# Sequence changes in a nanobody against a HIT domain-containing protein

The target is a HIT domain-containing protein from Nautiliaceae, and the sequence shown may be one domain of it. HIT proteins are named for a histidine triad motif and typically act on nucleotides.

Target sequence: MTCPLCISRNENIIYKDSFLRVILVDEIPGYIRIITQRHIKELSDLNDEEAIKITLIIKKIEKVMIEVLNPDKINIASLGNIVPHLHFHLIPRYKNDPWWPEATFCEKKREFNYPTSNLEELKQRIKDIF

The site combines helical residues Lys53, Ile57, Lys60, Lys63, Glu67, Glu121, Gln124, Arg125, Asp128 and Ile129 with strand residue Tyr15 and loop residues Asp17 and Phe130. It therefore offers positive charge, negative charge and a greasy patch close together.

The binder is a nanobody, numbered sequentially along the chain shown.

Starting binder sequence: QVQLVESGGGSAQPGGSLRLSCAVSGSLEDITILGWFRQAPGKQRELVARIKVVIEELNYADSVKGRFTISRDNGWNTVYLQSNSLKPEDSAVYYCNVRQLVPGRPLPVDYWGQGTQVTVSS

Backbone model:
């Protein structure tokens, strides 16, 4: 099976190096995905130095997301049941979003009009972390 | 706000060494770059060395690779530039630089020291 995350296709890339890439995902405005460049399955496949680094990057990106998007919460998840290539979802959540209080892979409960005018600022401020 | 004070400049013979220090104080959260730049008379300020803090990457100008080493203490209080095998071409005012992400501002802020003179005799 060819891994769709091993090749960067049609991605809105914010930052990329030899270790990871950070992308903006269109599915939910402000949704950030952090993807390891190596095809590894689990967080424990990282060495300690890598694990510390990616965790700190997640924290720094979350801080920018909070400041720019003013969400009620950020959800952070690493799943991979469908694509077993290590990646992290950082998803802005609002109390009236389609899934609140459930996870975004559940059935939608309502419509929600996301603000989109700050997405270019979000991308630039995430890029400035690096 | 961040304040920077350079020290350690002075005169050296060709082949000599100097260690520059930059004392960093103030609000030190979310620093993304720690660096040294230099400016010789009649020239533009140029990068010498920097630490990209988040990705832990060191960058050096080609003219100083293998001769200069940038380092820092764990608390971000002091940034060093160990300058070995000095040449007359290294004569310049050396500036410490810090880049910081400041809450509520969309752009990073650059801070600069007042500079310290390095003079290598010919």
């Amino acid at each position: 099976m060819t891994c769709p995350l091993c090749i960067s296709r049609n991605e809105n890339i914010i930052y990329k190096d030899s270790f990871l890439r950070v992308i903006l995902v269109d599915e939910i405005p402000g949704y950030i995905r952090i993807i390891t460049q190596r095809h590894i399955k689990e967080l424990s496949d990282l060495n300690d130095e890598e694990a510390i680094k990616i965790t700190l990057i997640i924290k720094k990106i979350e801080k920018v997301m909070i400041e720019v998007l003013n969400p009620d919460k950020i959800n952070i998840a690493s799943l991979g049941n469908i694509v077993p290539h290590l990646h992290f979802h950082l998803i802005p959540r609002y109390k009236n979003d389609p899934w609140w209080p459930e996870a975004t892979f559940c059935e939608k409960k309502r419509e929600f009009n996301y603000p989109t005018s700050n997405l270019e600022e979000l991308k630039q401020r995430i890029k400035d972390i690096f | 706000q961040v304040q920077l004070v350079e020290s350690g400049g002075g005169s050296a013979q060709p082949g000599g060494s100097l260690r520059l220090s930059c004392a960093v104080s103030g609000s030190l959260e979310d620093i993304t770059i720690l660096g040294w730049f230099r400016q010789a008379p009649g020239k533009q300020r140029e990068l010498v060395a920097r630490i990209k803090v988040v990705i832990e990457e060191l960058n050096y100008a080609d003219s100083v690779k293998g001769r200069f080493t940038i380092s820092r203490d764990n608390g971000w209080n002091t940034v060093y530039l160990q300058s070995n095998s000095l040449k007359p071409e290294d004569s310049a005012v050396y500036y410490c630089n810090v880049r910081q992400l400041v809450p509520g501002r969309p752009l990073p802020v650059d801070y600069w020291g007042q500079g310290t003179q390095v003079t290598v005799s010919s």

In the starting model, CDR1 of the binder places Asp30 in a salt bridge with target Lys63 and Thr32 against Ile129. In CDR2, Val54 sits on Ile57, Lys60, Ile129 and Phe130, and Ile55 on Phe130. In CDR3, Leu101 covers Asp128 and Ile129, Pro108 rests on Asp128, and the backbone of Gly104 hydrogen-bonds to Glu67.

All structures and outcomes here are computed, not measured. Each step is compared with the baseline, the best design so far.

## 1. Glu29Asp and Asp30Asn

The binder bearing Glu29Asp and Asp30Asn is predicted to engage the target far less tightly than the baseline does, so the baseline stays. Before the change, CDR1 residue Asp30 forms a salt bridge with target Lys63, while Glu29 only grazes that lysine. Afterward, the model places neither residue reliably. Asparagine has no charge to offer Lys63, a likely part of the loss, although the shortened side chain at 29 may also contribute.

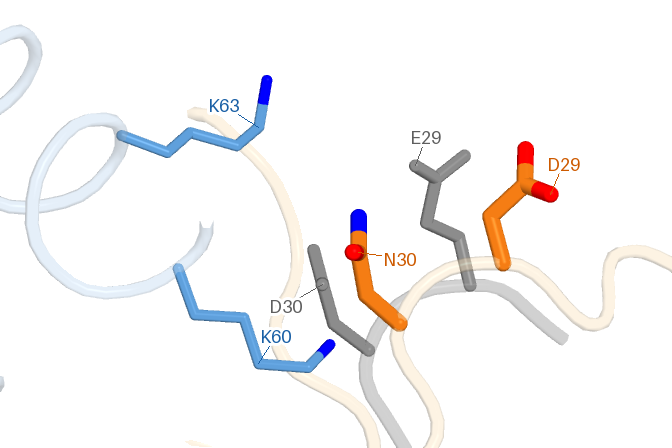
Close-up of Asp30Asn and Glu29Asp near target Lys60 and Lys63, with the old side chains gray, the new ones orange and the target's residues blue. Throughout, dashed lines are the polar contacts of just the one model drawn; the text follows the consensus of the predictions, so the two can differ.

## 2. Lys52Arg and Pro103His

Entry for Lys52Arg with Pro103His. Predicted outcome: gain of affinity, and the pair joins the baseline. In CDR2, Lys52 has only slight contact with target Phe130, whereas the Arg52 side chain hydrogen-bonds to that residue's backbone. In CDR3, Pro103 hardly meets Glu67, but His103 both hydrogen-bonds to it and lies against it. The Gly104 backbone bond to Glu67 disappears. The new polar contacts probably outweigh that loss, though the two replacements are not separated.

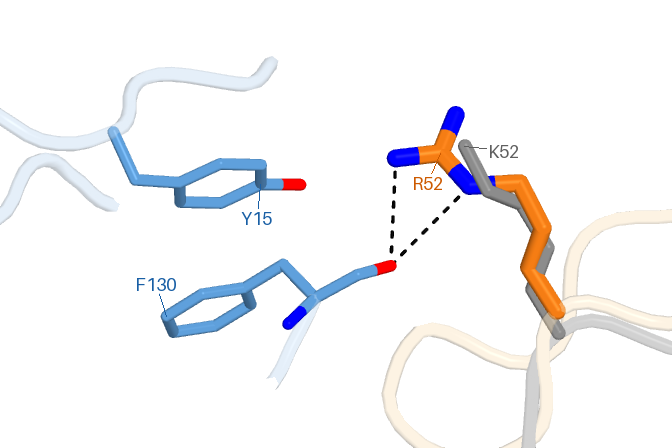
Close-up of Lys52Arg, with target Tyr15 and Phe130.

## 3. Glu29Thr and Arg105Lys

Against the target, Glu29Thr and Arg105Lys together make for a worse binder by prediction, and the baseline is kept. In the current baseline, Glu29 forms a salt bridge with target Lys63; Thr29 has no lasting contact. In CDR3, residue 105 remains at the margin of Arg125 as either arginine or lysine. The missing negative charge at 29 is the likelier cause, since little changes at 105.

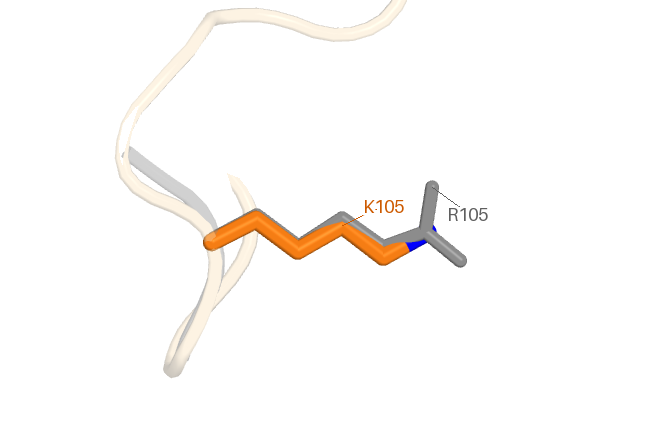
Close-up of Arg105Lys, with no target residue near enough to be drawn.

## 4. Thr32Val and Arg105Leu

The binder bearing Thr32Val and Arg105Leu is predicted to engage the target about as tightly as the baseline does, and it is not carried forward. In CDR1, both threonine and valine rest on target Ile129. In CDR3, both arginine and leucine touch Arg125 only lightly. Valine is close to threonine in size, which may be why the contact at 32 survives.

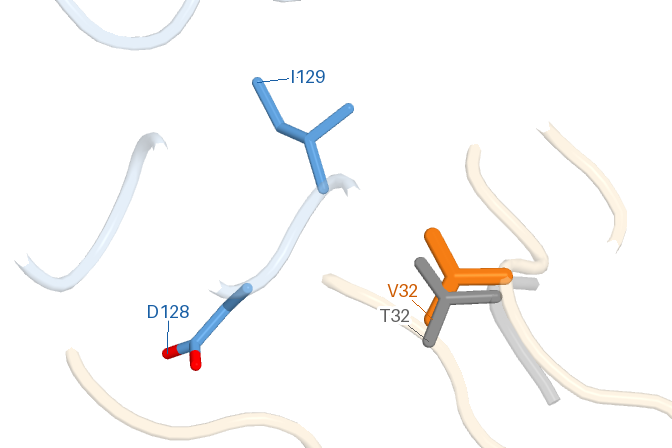
Close-up of Thr32Val, with target Asp128 and Ile129.

## 5. Glu29Met and Val54Tyr

Entry for Glu29Met with Val54Tyr. Predicted outcome: large loss of affinity, leaving the baseline as it is. Glu29 starts in a salt bridge with target Lys63, and CDR2 residue Val54 starts against Ile57, Lys60, Ile129 and Phe130. With both replaced, the binder's placement becomes unreliable. Methionine cannot supply the lost charge, and tyrosine may be too bulky for the space valine fills; the step cannot apportion the damage.

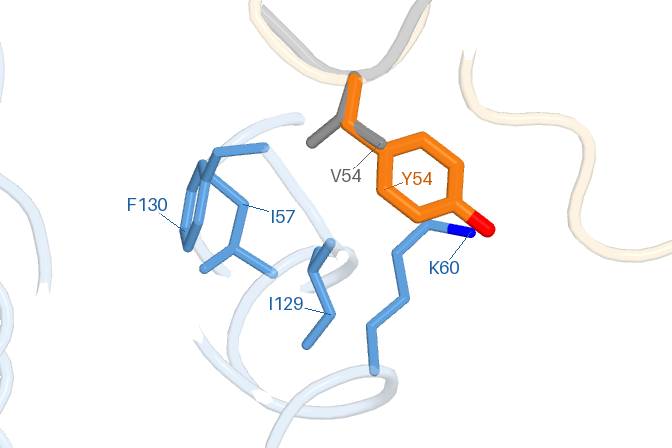
Close-up of Val54Tyr laid onto the earlier design's pose, with target Ile57, Lys60, Ile129 and Phe130.

## 6. His103Ser and Pro106Lys

Against the target, His103Ser and Pro106Lys together make for a better binder by prediction, and both enter the baseline. In CDR3, Ser103 keeps the hydrogen bond to target Glu67 but gives up histidine's broader contact. Pro106 has only marginal contact with Glu121, Arg125 and Asp128, while Lys106 lies along Glu121. A positive side chain beside an acidic one is a plausible source of the gain, though the pair is tested only together.

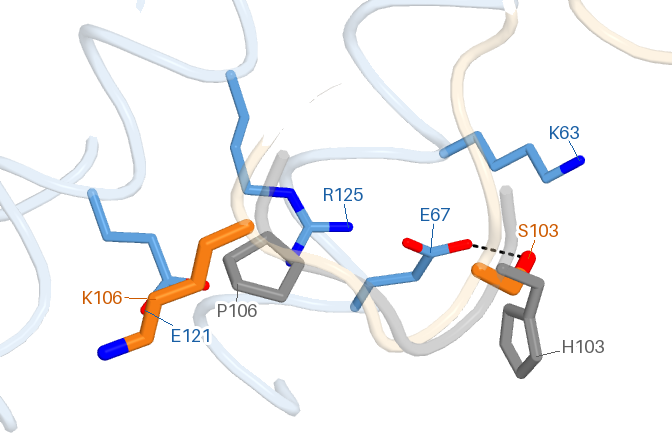
Close-up of Pro106Lys and His103Ser, with target Lys63, Glu67, Glu121 and Arg125.

## 7. Ile55Gln and Gly104Asn

The binder bearing Ile55Gln and Gly104Asn is predicted to engage the target less tightly than the baseline does, so neither replacement is kept. In CDR2, residue 55 retains its backbone hydrogen bond to target Lys53 and its contact with Phe130, and the glutamine side chain adds a hydrogen bond to the Phe130 backbone. Residue 104 still only brushes Glu67 and Arg125. The contacts do not explain the decline.

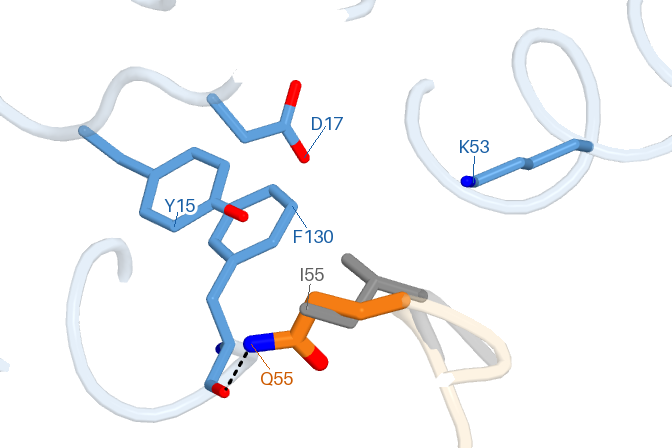
Close-up of Ile55Gln, with target Tyr15, Asp17, Lys53 and Phe130.

## 8. Thr32Arg and Lys106Val

Entry for Thr32Arg with Lys106Val. Predicted outcome: large loss of affinity, and the baseline stands. Beforehand, Thr32 rests on target Ile129 and Lys106 lies along Glu121. Afterward, neither new side chain has a dependable position. Arginine brings size and charge to a nonpolar neighbor, while valine removes the positive charge near Glu121; either could contribute.

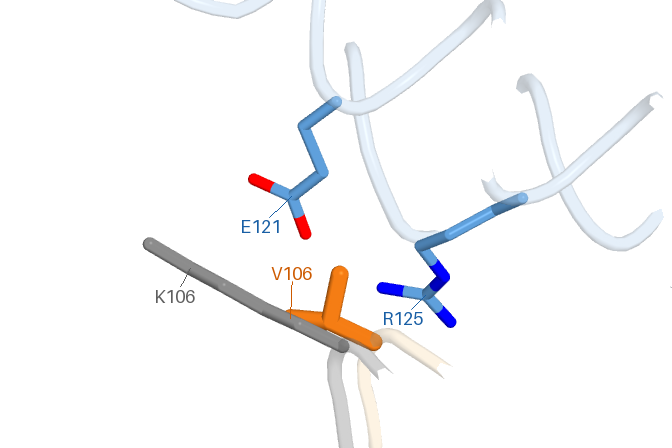
Close-up of Lys106Val laid onto the earlier design's pose, with target Glu121 and Arg125.

## 9. Ser103Ala and Lys106Val

Against the target, Ser103Ala and Lys106Val together make for a far worse binder by prediction, and the baseline is unchanged. Ala103 loses serine's hydrogen bond to target Glu67 and keeps only faint contact. Val106 still lies against Glu121, but without lysine's positive charge, which may matter more than the surviving contact. Elsewhere, binder Glu56 comes near target Glu49, an unfavorable pairing of like charges.

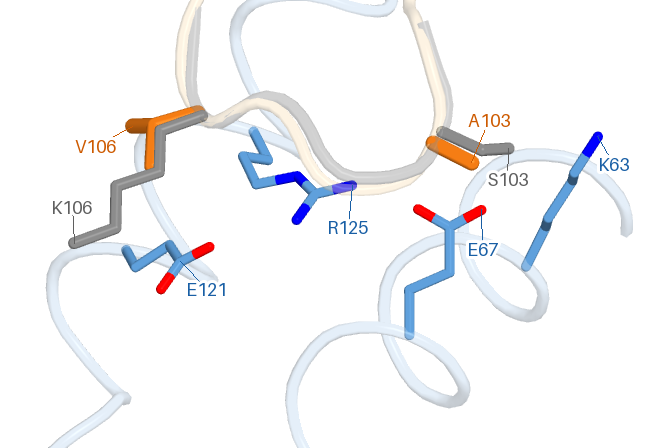
Close-up of Lys106Val and Ser103Ala, with target Lys63, Glu67, Glu121 and Arg125.

## 10. Ser103Gln and Gly104Arg

The binder bearing Ser103Gln and Gly104Arg is predicted to engage the target less tightly than the baseline does, and the baseline remains. Gln103 lies against target Glu67 but lacks serine's hydrogen bond. Arg104, like Gly104, makes only fleeting contact with Glu67 and Arg125. The lost hydrogen bond may contribute, as may the much larger side chain at 104.

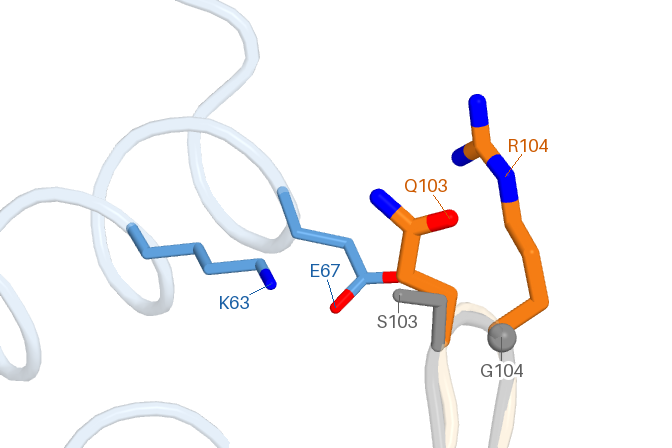
Close-up of Ser103Gln and Gly104Arg, with target Lys63 and Glu67.

## 11. Leu58Ile and Leu107Arg

Entry for Leu58Ile with Leu107Arg. Predicted outcome: gain of affinity, and both replacements join the baseline. CDR2 residue 58 has no lasting target contact in either form. In CDR3, Leu107 also lacks one, whereas Arg107 lies on target Gln124 and forms a salt bridge with Asp128. That new charge pairing is the likeliest reason for the gain, although Leu58Ile is not tested separately.

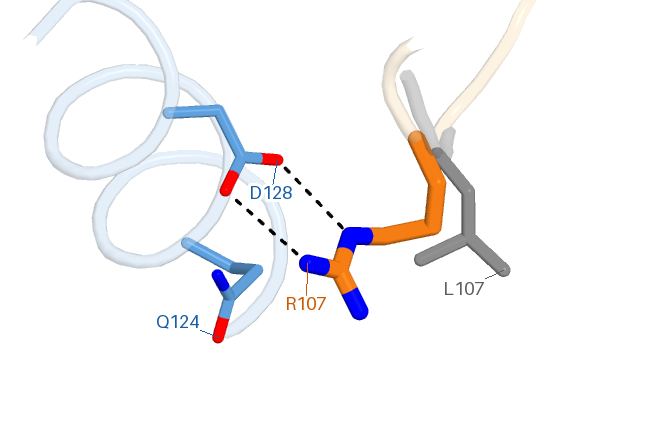
Close-up of Leu107Arg, with target Gln124 and Asp128.

## 12. Arg52Lys and Arg107Glu

Against the target, Arg52Lys and Arg107Glu together make for a worse binder by prediction, so the baseline is retained. Lys52 loses arginine's hydrogen bond to the backbone of target Phe130. Glu107 loses both the contact with Gln124 and the salt bridge with Asp128. Glutamate's negative charge is ill suited to an aspartate neighbor, but the loss at 52 may also count.

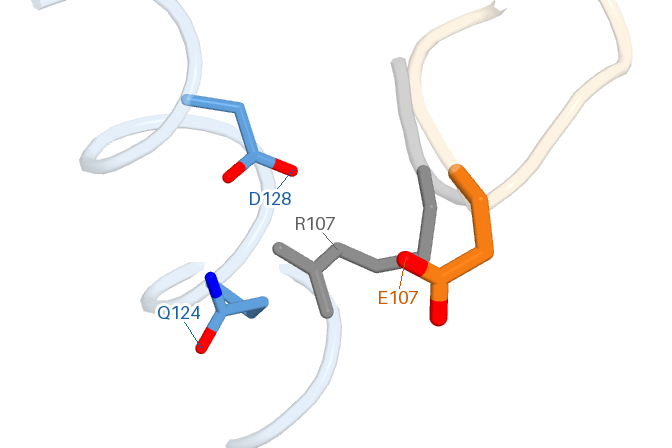
Close-up of Arg107Glu, with target Gln124 and Asp128.

## 13. Ile55Ala and Ser103Gln

The binder bearing Ile55Ala and Ser103Gln is predicted to engage the target about as tightly as the baseline does, and the baseline is kept. Ala55 preserves the backbone hydrogen bond to target Lys53 but is too small to maintain the contact with Phe130. Gln103 loses serine's hydrogen bond to Glu67, and Arg52 loses its bond to the Phe130 backbone. Binder Glu56 gains contact with Lys53, which may offset some of this.

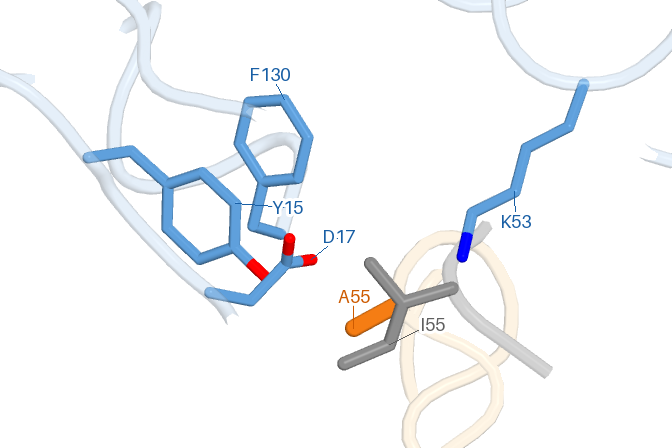
Close-up of Ile55Ala, with target Tyr15, Asp17, Lys53 and Phe130.

## 14. Ile55Asp and Leu101Gln

Entry for Ile55Asp with Leu101Gln. Predicted outcome: large loss of affinity, with no change to the baseline. Ile55 begins against target Phe130, with its backbone bonded to Lys53, and CDR3 residue Leu101 begins over Asp128 and Ile129. Neither replacement settles into a trustworthy position. Both put polar groups where nonpolar side chains had been, a likely but unseparated cause.

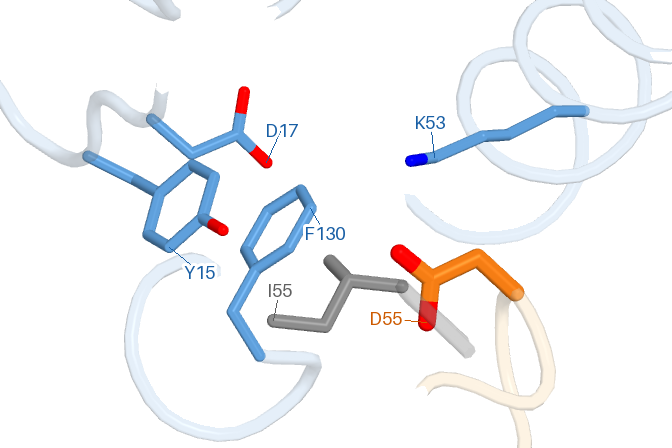
Close-up of Ile55Asp, with target Tyr15, Asp17, Lys53 and Phe130.

## 15. Thr32Ile and Ser103Asn

Against the target, Thr32Ile and Ser103Asn together make for an essentially unchanged binder by prediction, and the baseline stays in place. Ile32 has only light contact with target Asp128 and Ile129, and Asn103 trades serine's hydrogen bond to Glu67 for slight contact with Lys63 and Glu67. Binder Glu29 gains a salt bridge with Lys59, which may compensate.

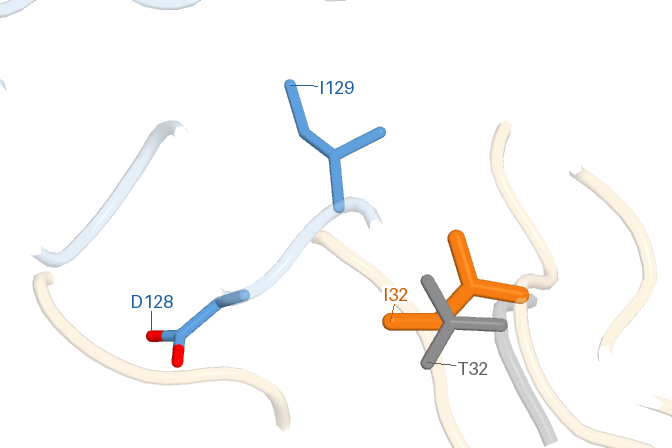
Close-up of Thr32Ile, with target Asp128 and Ile129.

## 16. Asp30Glu and Leu101Ala

The binder bearing Asp30Glu and Leu101Ala is predicted to engage the target far less tightly than the baseline does, and the baseline holds. Asp30 starts in salt bridges with target Lys60 and Lys63, and Leu101 starts over Asp128 and Ile129. Neither new residue is placed dependably. Glutamate keeps the charge but is longer, while alanine is much smaller than leucine; both changes may hurt.

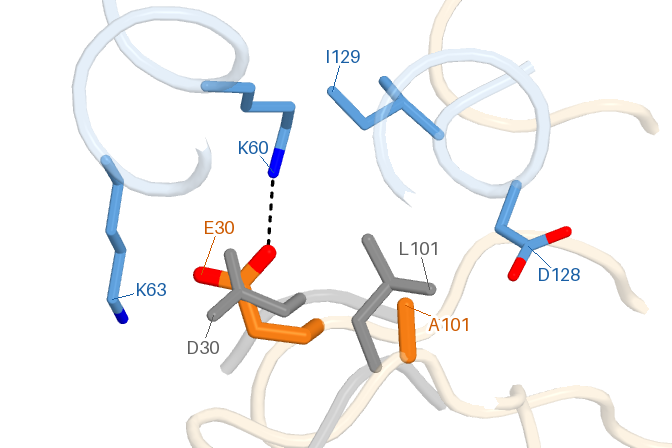
Close-up of Asp30Glu and Leu101Ala, with target Lys60, Lys63, Asp128 and Ile129.

## The final design

The best design carries Lys52Arg, Leu58Ile, Pro103Ser, Pro106Lys and Leu107Arg relative to the start. It is predicted to bind far better than the starting design, with a confidently modelled interface.

Final binder sequence: QVQLVESGGGSAQPGGSLRLSCAVSGSLEDITILGWFRQAPGKQRELVARIRVVIEEINYADSVKGRFTISRDNGWNTVYLQSNSLKPEDSAVYYCNVRQLVSGRKRPVDYWGQGTQVTVSS

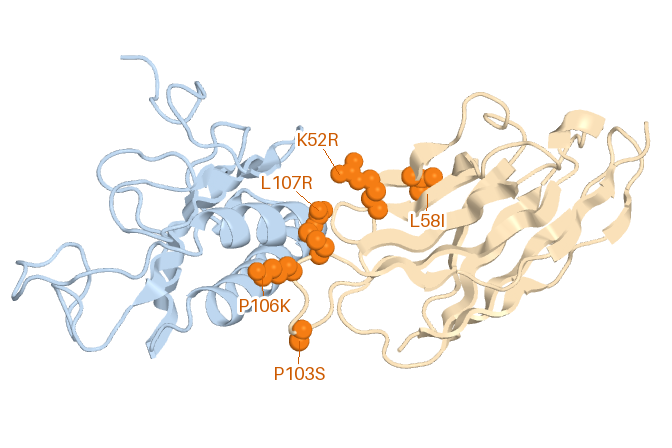
The whole final complex, with the target pale blue, the binder pale orange and the side chains that differ from the start shown as orange spheres.

## What this target wants from a binder

The predictions favor matching each part of the site with its chemical complement. Facing target Lys60 and Lys63, CDR1 does best with Asp30, and both asparagine and the longer glutamate accompany large losses. Glu29 also appears useful: aspartate, threonine and methionine all accompany losses, though always beside another replacement.

Around Ile57, Ile129 and Phe130, nonpolar side chains are favored. Val54 fits, while tyrosine there is a risk. Leu101 seems important, since both glutamine and alanine coincide with large losses. Position 55 tolerates alanine in one pairing, but glutamine and especially aspartate fare worse in theirs. Thr32 can apparently give way to valine or isoleucine; arginine is doubtful.

Toward Glu121 and Asp128, positive CDR3 side chains look best: Lys106 and Arg107. Valine at 106 appears in two large losses, and glutamate at 107 in one plain loss. Arg52 adds a useful bond to the Phe130 backbone, though that bond is not clearly essential. Ser103 suits Glu67, but its hydrogen bond also seems dispensable in some pairings. Gly104 is best left alone for now, as both of its tested replacements accompany losses. Position 105 offers little contact to build on.

Because every step changes two residues, these preferences are strongest where different pairings agree, and single replacements would test them more cleanly.